Mutations in a nanobody designed against EthD

The target was the ethyl tert-butyl ether degradation protein EthD from Chloroflexota.

Target sequence: MIVVSMFFPNTNQTKFDNIYYRNSHYKIVRNLLDPLGLVEIEMLAGVSDTSPETPPKYHAITNFKFKSIENVHNAFTQTAKTIIIDSQNFTNTKPLFQISEIIV

Starting nanobody, numbered sequentially along the chain: QVQLVESGGGLVQAGGSLRLSCAASGYTLDNYIVGWFRQAPGKEREGVAAMIIRDGTALYADSVKGRFTISRDKGKNTVYLQMDSLKPEDTATYYCAADDLNADYRSPRQWGQGTQVTVSS

A model of the two together, with the target as the first chain:
């Protein structure tokens, strides 16, 4: 099982529309990725650092779960530009990406 | 009441072509993303293609890329799936589904009744 993580950095200049992210962005990414092997999507809102007085390093994290790395490569080749362009509708941040394998 | 109706299915020889239609009534698809899905007997439903209707962005499953083309006619409020170079493994019931991009995240997709595609060898 493969996870693609999309991290939205949190800085003092971050602007982020949580309503658009939860509704419009969610529907766009789910529907684009469903035909491309998406198993599950998880959208996380940042709460804090491990020190509760310290703001979270990421305002939000989106995790996309796929069965295989081949599914991920095909999906990202077709959708990454669209997903990144849509991010401009809800945030001024540049997302960071990582591909990981679930080992437990 | 909003409805999606698929048509254009049928029996075709391997290597042949079919064009499926998904017509919406009761609303316009302008703010929707429309997908084509298929389900063969004993298999899970799988996504085939999707389109963001407003800008025409189209995506395809790897198994159909280069053979299938999704398109739209905004004037007829209809989405099409052109299926070329058909193979027996494309045999399935094909469904269209529409999802309102302006609705709450909990709003379900709207599904058509499905149309059968059978590809003989």

Nothing was measured in a lab: the structures were computed, and each effect was judged by how a prediction model rated the interface.

1. The first mutant changed D to N at position 104 and Y to W at position 105, both in the nanobody's CDR3. D104 had only grazed target N23 and K27, while Y105 lay against target R22 and Y26 and made a backbone hydrogen bond to N23. The predicted effect was strongly negative. The nanobody could no longer be placed reliably, so there were no contacts to interpret. The lost charge, the larger ring or both could have been responsible.

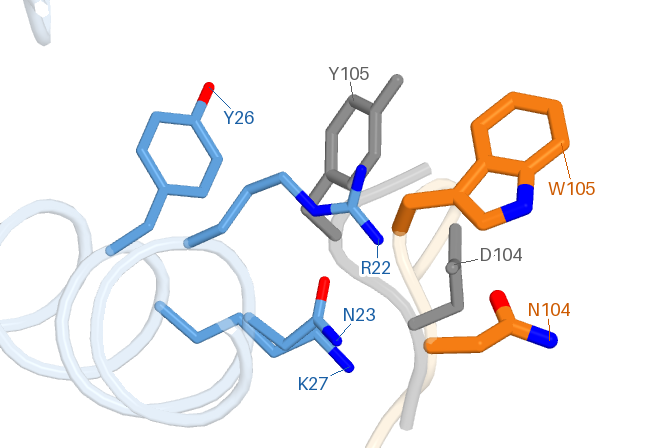
D to N at position 104 and Y to W at position 105, with old side chains gray, new ones orange, and target R22, N23, Y26 and K27 blue. Throughout, dashed lines are the polar contacts of just the one model drawn; the text goes by what most predictions agree on, which may be fewer bonds.

2. In CDR2, T to S at position 57 removed a methyl group from a residue that just reached target T82. The mutation was predicted to be neutral, and the parent was kept. Serine made no persistent contact with the target, suggesting that the original touch had contributed little.

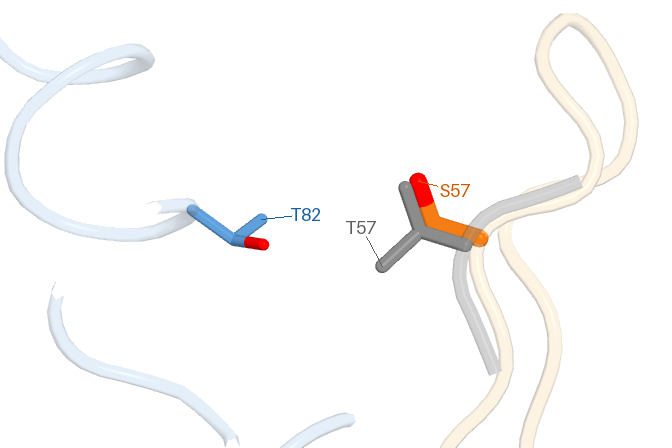
T to S at position 57, beside target T82.

3. S to V at position 107 replaced a CDR3 residue that made a backbone hydrogen bond to target K27. Predicted binding was essentially unchanged, so the parent stayed. Valine only brushed K27, and binder D62 left target N74, but binder A103 and D104 gained backbone hydrogen bonds to K27. The loop probably compensated by holding that lysine elsewhere.

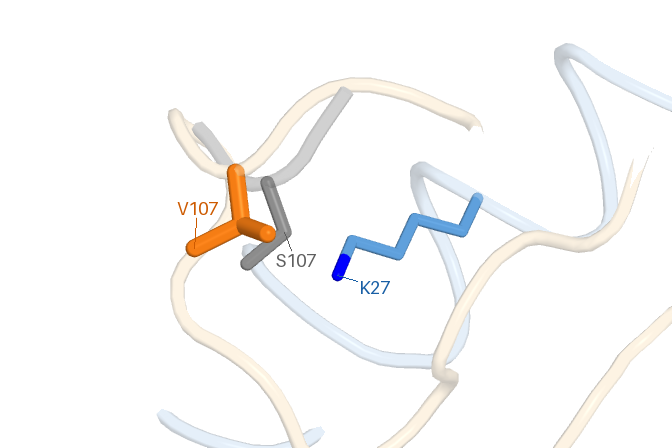
S to V at position 107, beside target K27.

4. This mutant combined Y to W at position 105 with S to E at position 107. In the parent, the tyrosine rested on target R22 and Y26, and the serine had its backbone hydrogen bond to target K27. The pair was expected to hurt badly and gave no trustworthy pose. Tryptophan was shared with mutant 1, which cast suspicion on its bulk, although neither mutant tested it alone.

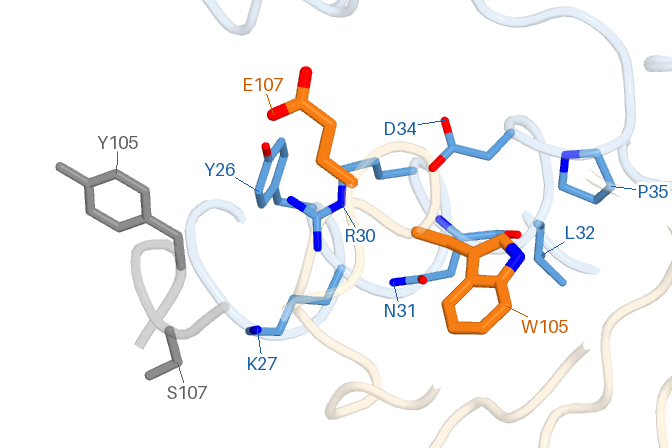
Y to W at position 105 and S to E at position 107, overlaid on the parent's pose, with target residues including Y26, K27, R30 and N31.

5. Toward either end of CDR3, D to Y at position 99 was paired with R to H at position 109. D99 had formed a salt bridge with target K27, R109 another with target D34, and both hydrogen-bonded to target N31. These mutations were predicted to destabilize the complex severely. No dependable arrangement of the chains emerged. Removing the charged partners of K27 and D34 was a plausible cause, but the contributions could not be separated.

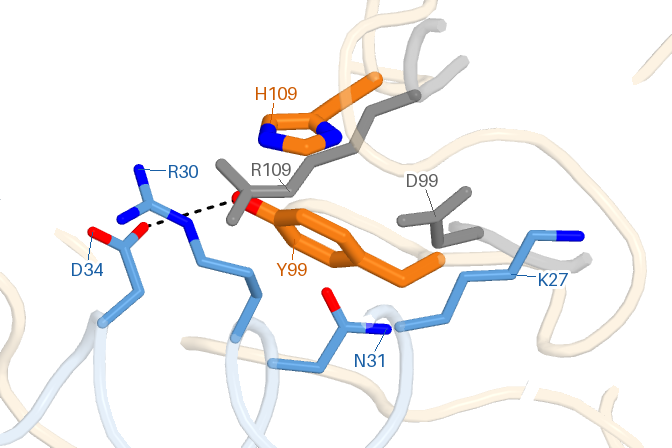
D to Y at position 99 and R to H at position 109, with target K27, R30, N31 and D34.

6. I to V at position 33, in CDR1, came with A to T at position 58, in CDR2. I33 had sat against target N31 and L32, whereas A58 had no lasting target contact. The predicted effect was positive, and this mutant became the parent. V33 touched target I28 and N31, and T58 remained off the interface. Elsewhere, binder A61 met target P35, and binder D62 hydrogen-bonded to target N74. Binder D104 gained a backbone hydrogen bond to target K27, while binder Y60 and S107 lost theirs to the target. The interface appeared to have resettled, and neither mutation could be credited alone.

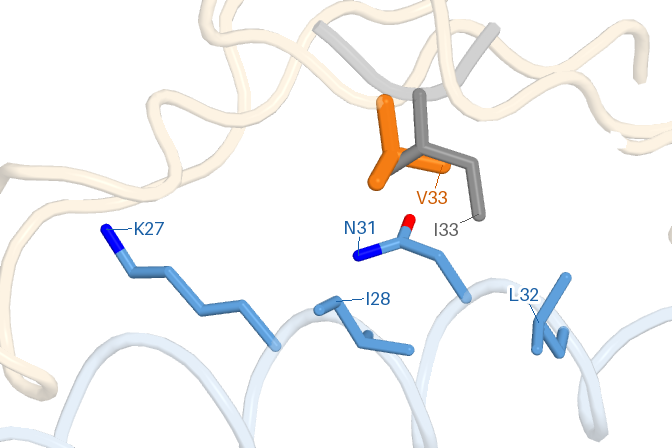
I to V at position 33, with target K27, I28, N31 and L32.

7. L to W at position 101 enlarged a CDR3 residue that nestled against target K27 and I28 and made a backbone hydrogen bond to S24. The mutation was predicted to impair binding and was dropped. Tryptophan kept those contacts and also leaned on S24, but others shifted: binder Y60 regained its bond to target Q78, while binder L59, A61 and D100 lost contacts with target T79, P35 and K27, respectively. Accommodating the large ring may have strained the fit elsewhere.

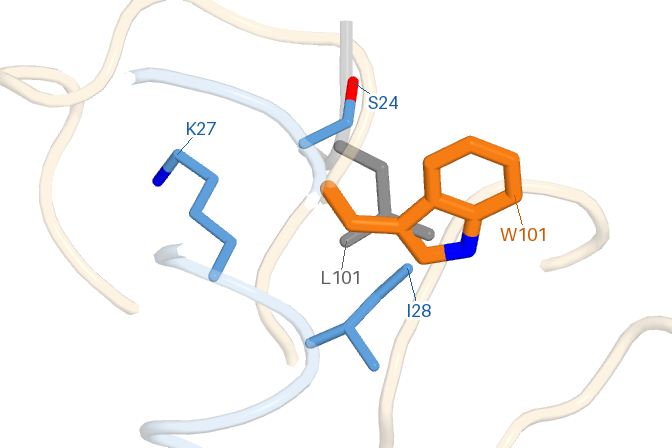
L to W at position 101, with target S24, K27 and I28.

8. R to K at position 109 kept the positive charge on a smaller group. The arginine had bonded to target N31 and D34 but also lay near the like-charged target R30. Lysine was predicted to be beneficial and was carried forward. It retained the hydrogen bond to N31, with neither the D34 salt bridge nor the close approach to R30. Binder T57 settled against target T82, while binder L59 and A61 lost some packing. Relief of repulsion probably outweighed the lost salt bridge.

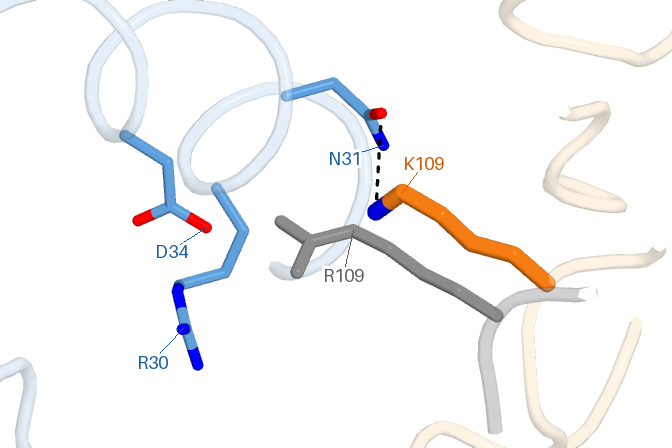
R to K at position 109, with target R30, N31 and D34.

9. D to Q at position 104 put a longer, uncharged side chain where aspartate had lightly touched target N23 and K27. The change was predicted to be strongly deleterious. Glutamine touched the same residues just as lightly; binder D100 lost its backbone hydrogen bond to target K27, and binder Y60 gained one to target Q78. These contacts did not explain so large an effect. The aspartate may have attracted K27 at a distance or helped shape CDR3.

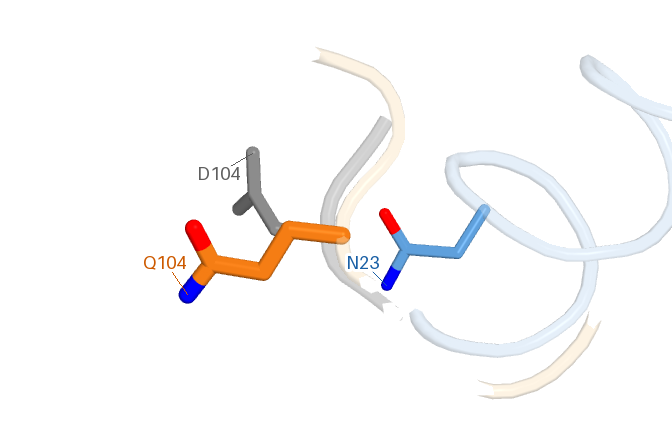
D to Q at position 104, beside target N23.

10. L to G at position 101 and Y to L at position 105 were made together. The leucine had covered target K27 and I28, and the tyrosine target R22 and Y26. A large negative effect was predicted, and the model found no convincing placement. Losing side-chain packing along this target helix, perhaps with added flexibility from glycine, was a likely reason, though each mutation's share was unknown.

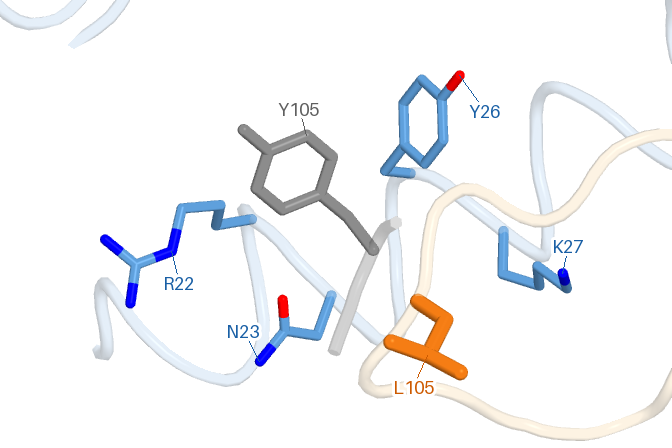
Y to L at position 105, with target R22, N23, Y26 and K27.

11. The next mutant carried D to T at position 99 and Y to K at position 105, replacing the salt-bridge partner of target K27 and the ring beside target R22 and Y26. It was predicted to impair binding severely, and its pose was too uncertain to read. Removing an acid and adding a base probably suited this positively charged stretch of the target poorly, but neither change was isolated.

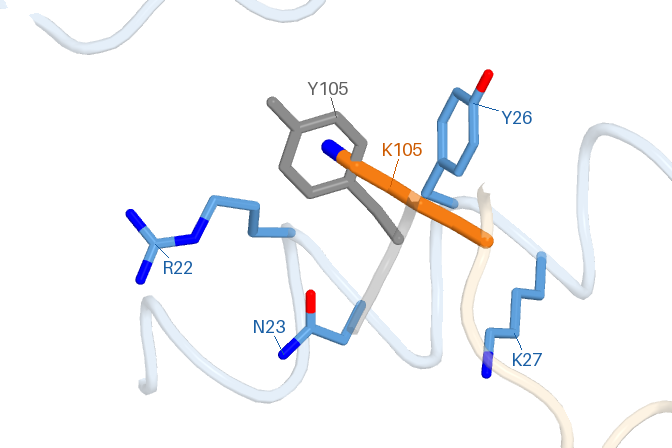
Y to K at position 105, with target R22, N23, Y26 and K27.

12. L to V at position 101 shortened the side chain lying across target K27 and I28. This was expected to hurt a great deal. Valine preserved the backbone hydrogen bonding to target S24 and still touched I28, but it no longer reached K27, and binder D100 lost its bond to that lysine. Taken with the tryptophan result, this suggested that the site favored leucine's particular length and shape.

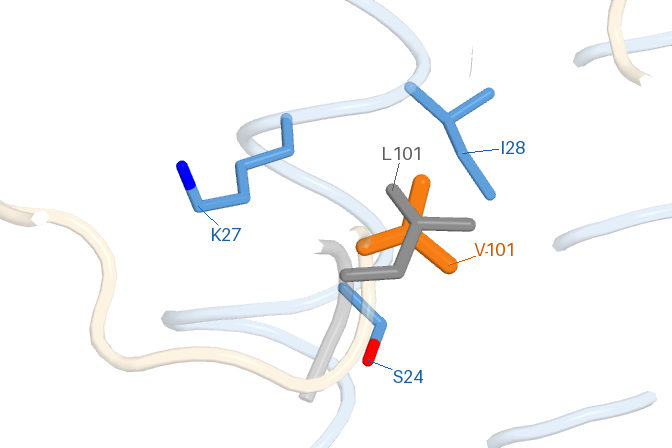
L to V at position 101, with target S24, K27 and I28.

13. In CDR2, R to S at position 54 replaced an arginine that, in the current parent, hydrogen-bonded to target Y20 and formed a salt bridge with target D86. The mutation was predicted to destabilize the complex and was not kept. Serine made no sustained target contact, although binder Y60 regained its bond to target Q78. A short, neutral side chain presumably could not replace arginine's reach and charge.

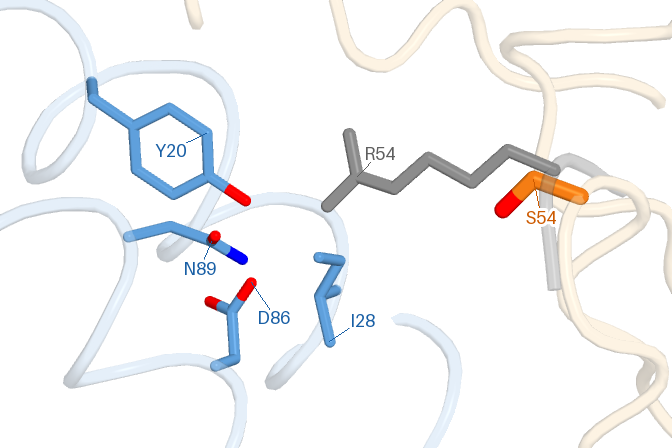
R to S at position 54, with target Y20, I28, D86 and N89.

14. L to I at position 59 moved the branch point of a CDR2 side chain seated on target L32, P35 and L36. It was predicted to improve binding, making this mutant the new parent. Isoleucine kept that hydrophobic patch and also touched target Q78. Neighboring binder Y60 gained its backbone hydrogen bond to Q78, while binder D100 lost its bond to target K27. Because the Y60 bond had also appeared in poorer mutants, the side chain's fit seemed the likelier explanation.

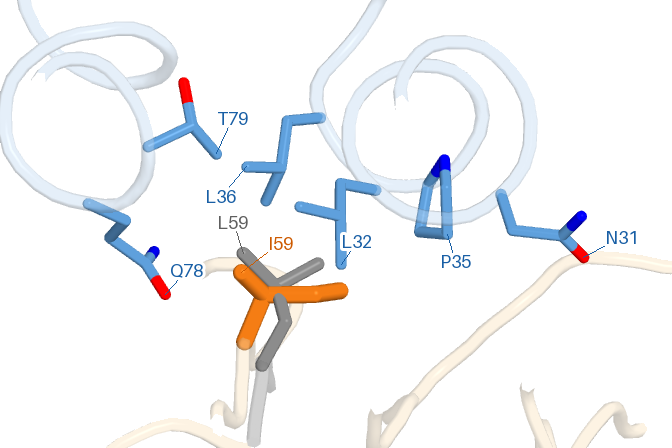
L to I at position 59, with target L32, P35, L36 and Q78 among the residues drawn.

15. I to N at position 59 was combined with D to A at position 104. The isoleucine had contacted target L32, P35, L36 and Q78, while the aspartate skimmed target N23 and K27. The combination was predicted to be highly deleterious. Asparagine retained only L32, touching it and hydrogen-bonding to its backbone, and binder I52 lost its contact with that residue. Alanine remained at the margin. Poorer hydrophobic packing probably mattered, but mutant 9 had shown that replacing D104 alone could carry a large predicted cost.

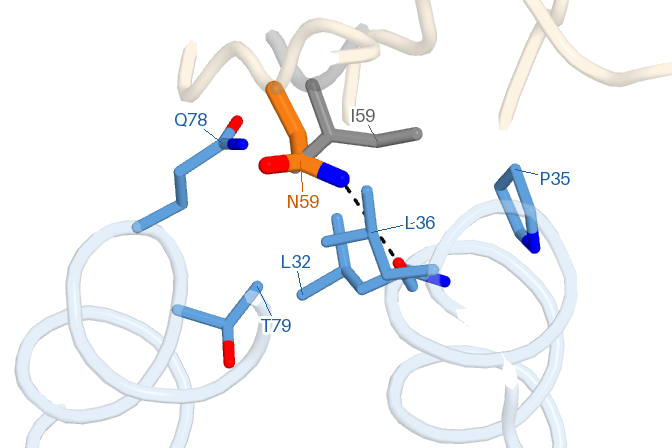
I to N at position 59, with target L32, P35, L36, Q78 and T79.

16. V to I at position 33 restored the original CDR1 residue where valine now touched only target N31. The predicted effect was neutral, so valine stayed. Isoleucine added contact with target L32, while binder R54 lost its salt bridge to target D86, possibly an even trade. This hinted that T58 had contributed to the gain in mutant 6, although the parent had changed since then.

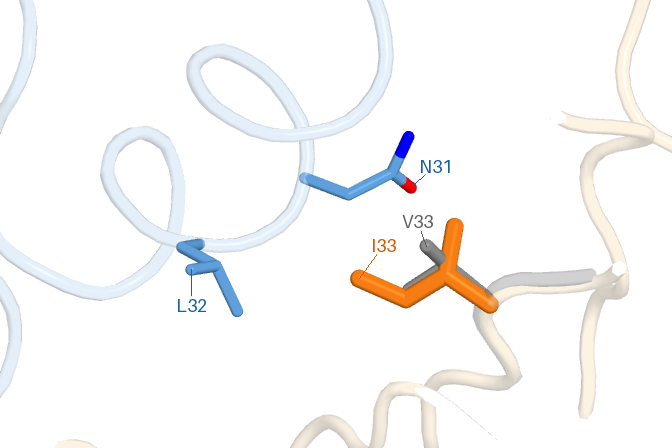
V to I at position 33, with target N31 and L32.

The best design overall was mutant 14, which carried I to V at position 33, A to T at position 58, L to I at position 59 and R to K at position 109. Its interface was modelled with confidence, and its predicted binding was far better than that of the starting nanobody.

Final sequence: QVQLVESGGGLVQAGGSLRLSCAASGYTLDNYVVGWFRQAPGKEREGVAAMIIRDGTTIYADSVKGRFTISRDKGKNTVYLQMDSLKPEDTATYYCAADDLNADYRSPKQWGQGTQVTVSS

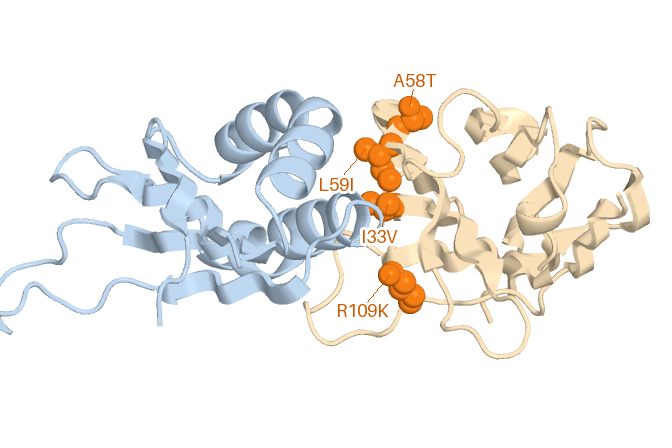
The whole final complex, with the target pale blue, the binder pale orange and side chains that differ from the start as orange spheres.

Against this target, the predictions favored a CDR3 fitted closely to the helix bearing target R22 through N31. On the binder, that meant aspartate at 99 to pair with target K27, leucine at 101 across target K27 and I28, aspartate at 104 despite its sparse contacts, and tyrosine at 105 against target R22 and Y26. The evidence for positions 99 and 105 came only from double mutants. At binder position 109, lysine was preferred to arginine, apparently because it reached target N31 without crowding R30.

In CDR2, the predictions favored arginine at 54 for target Y20 and D86, and isoleucine at 59 for the patch formed by target L32, P35 and L36. Binder positions 33, 57 and 107 tolerated the small changes tested singly. The changes to avoid, by these predictions, were removing the acids at 99 or 104, shrinking or enlarging L101, replacing Y105, shortening R54 and, less certainly, putting a polar side chain at 59.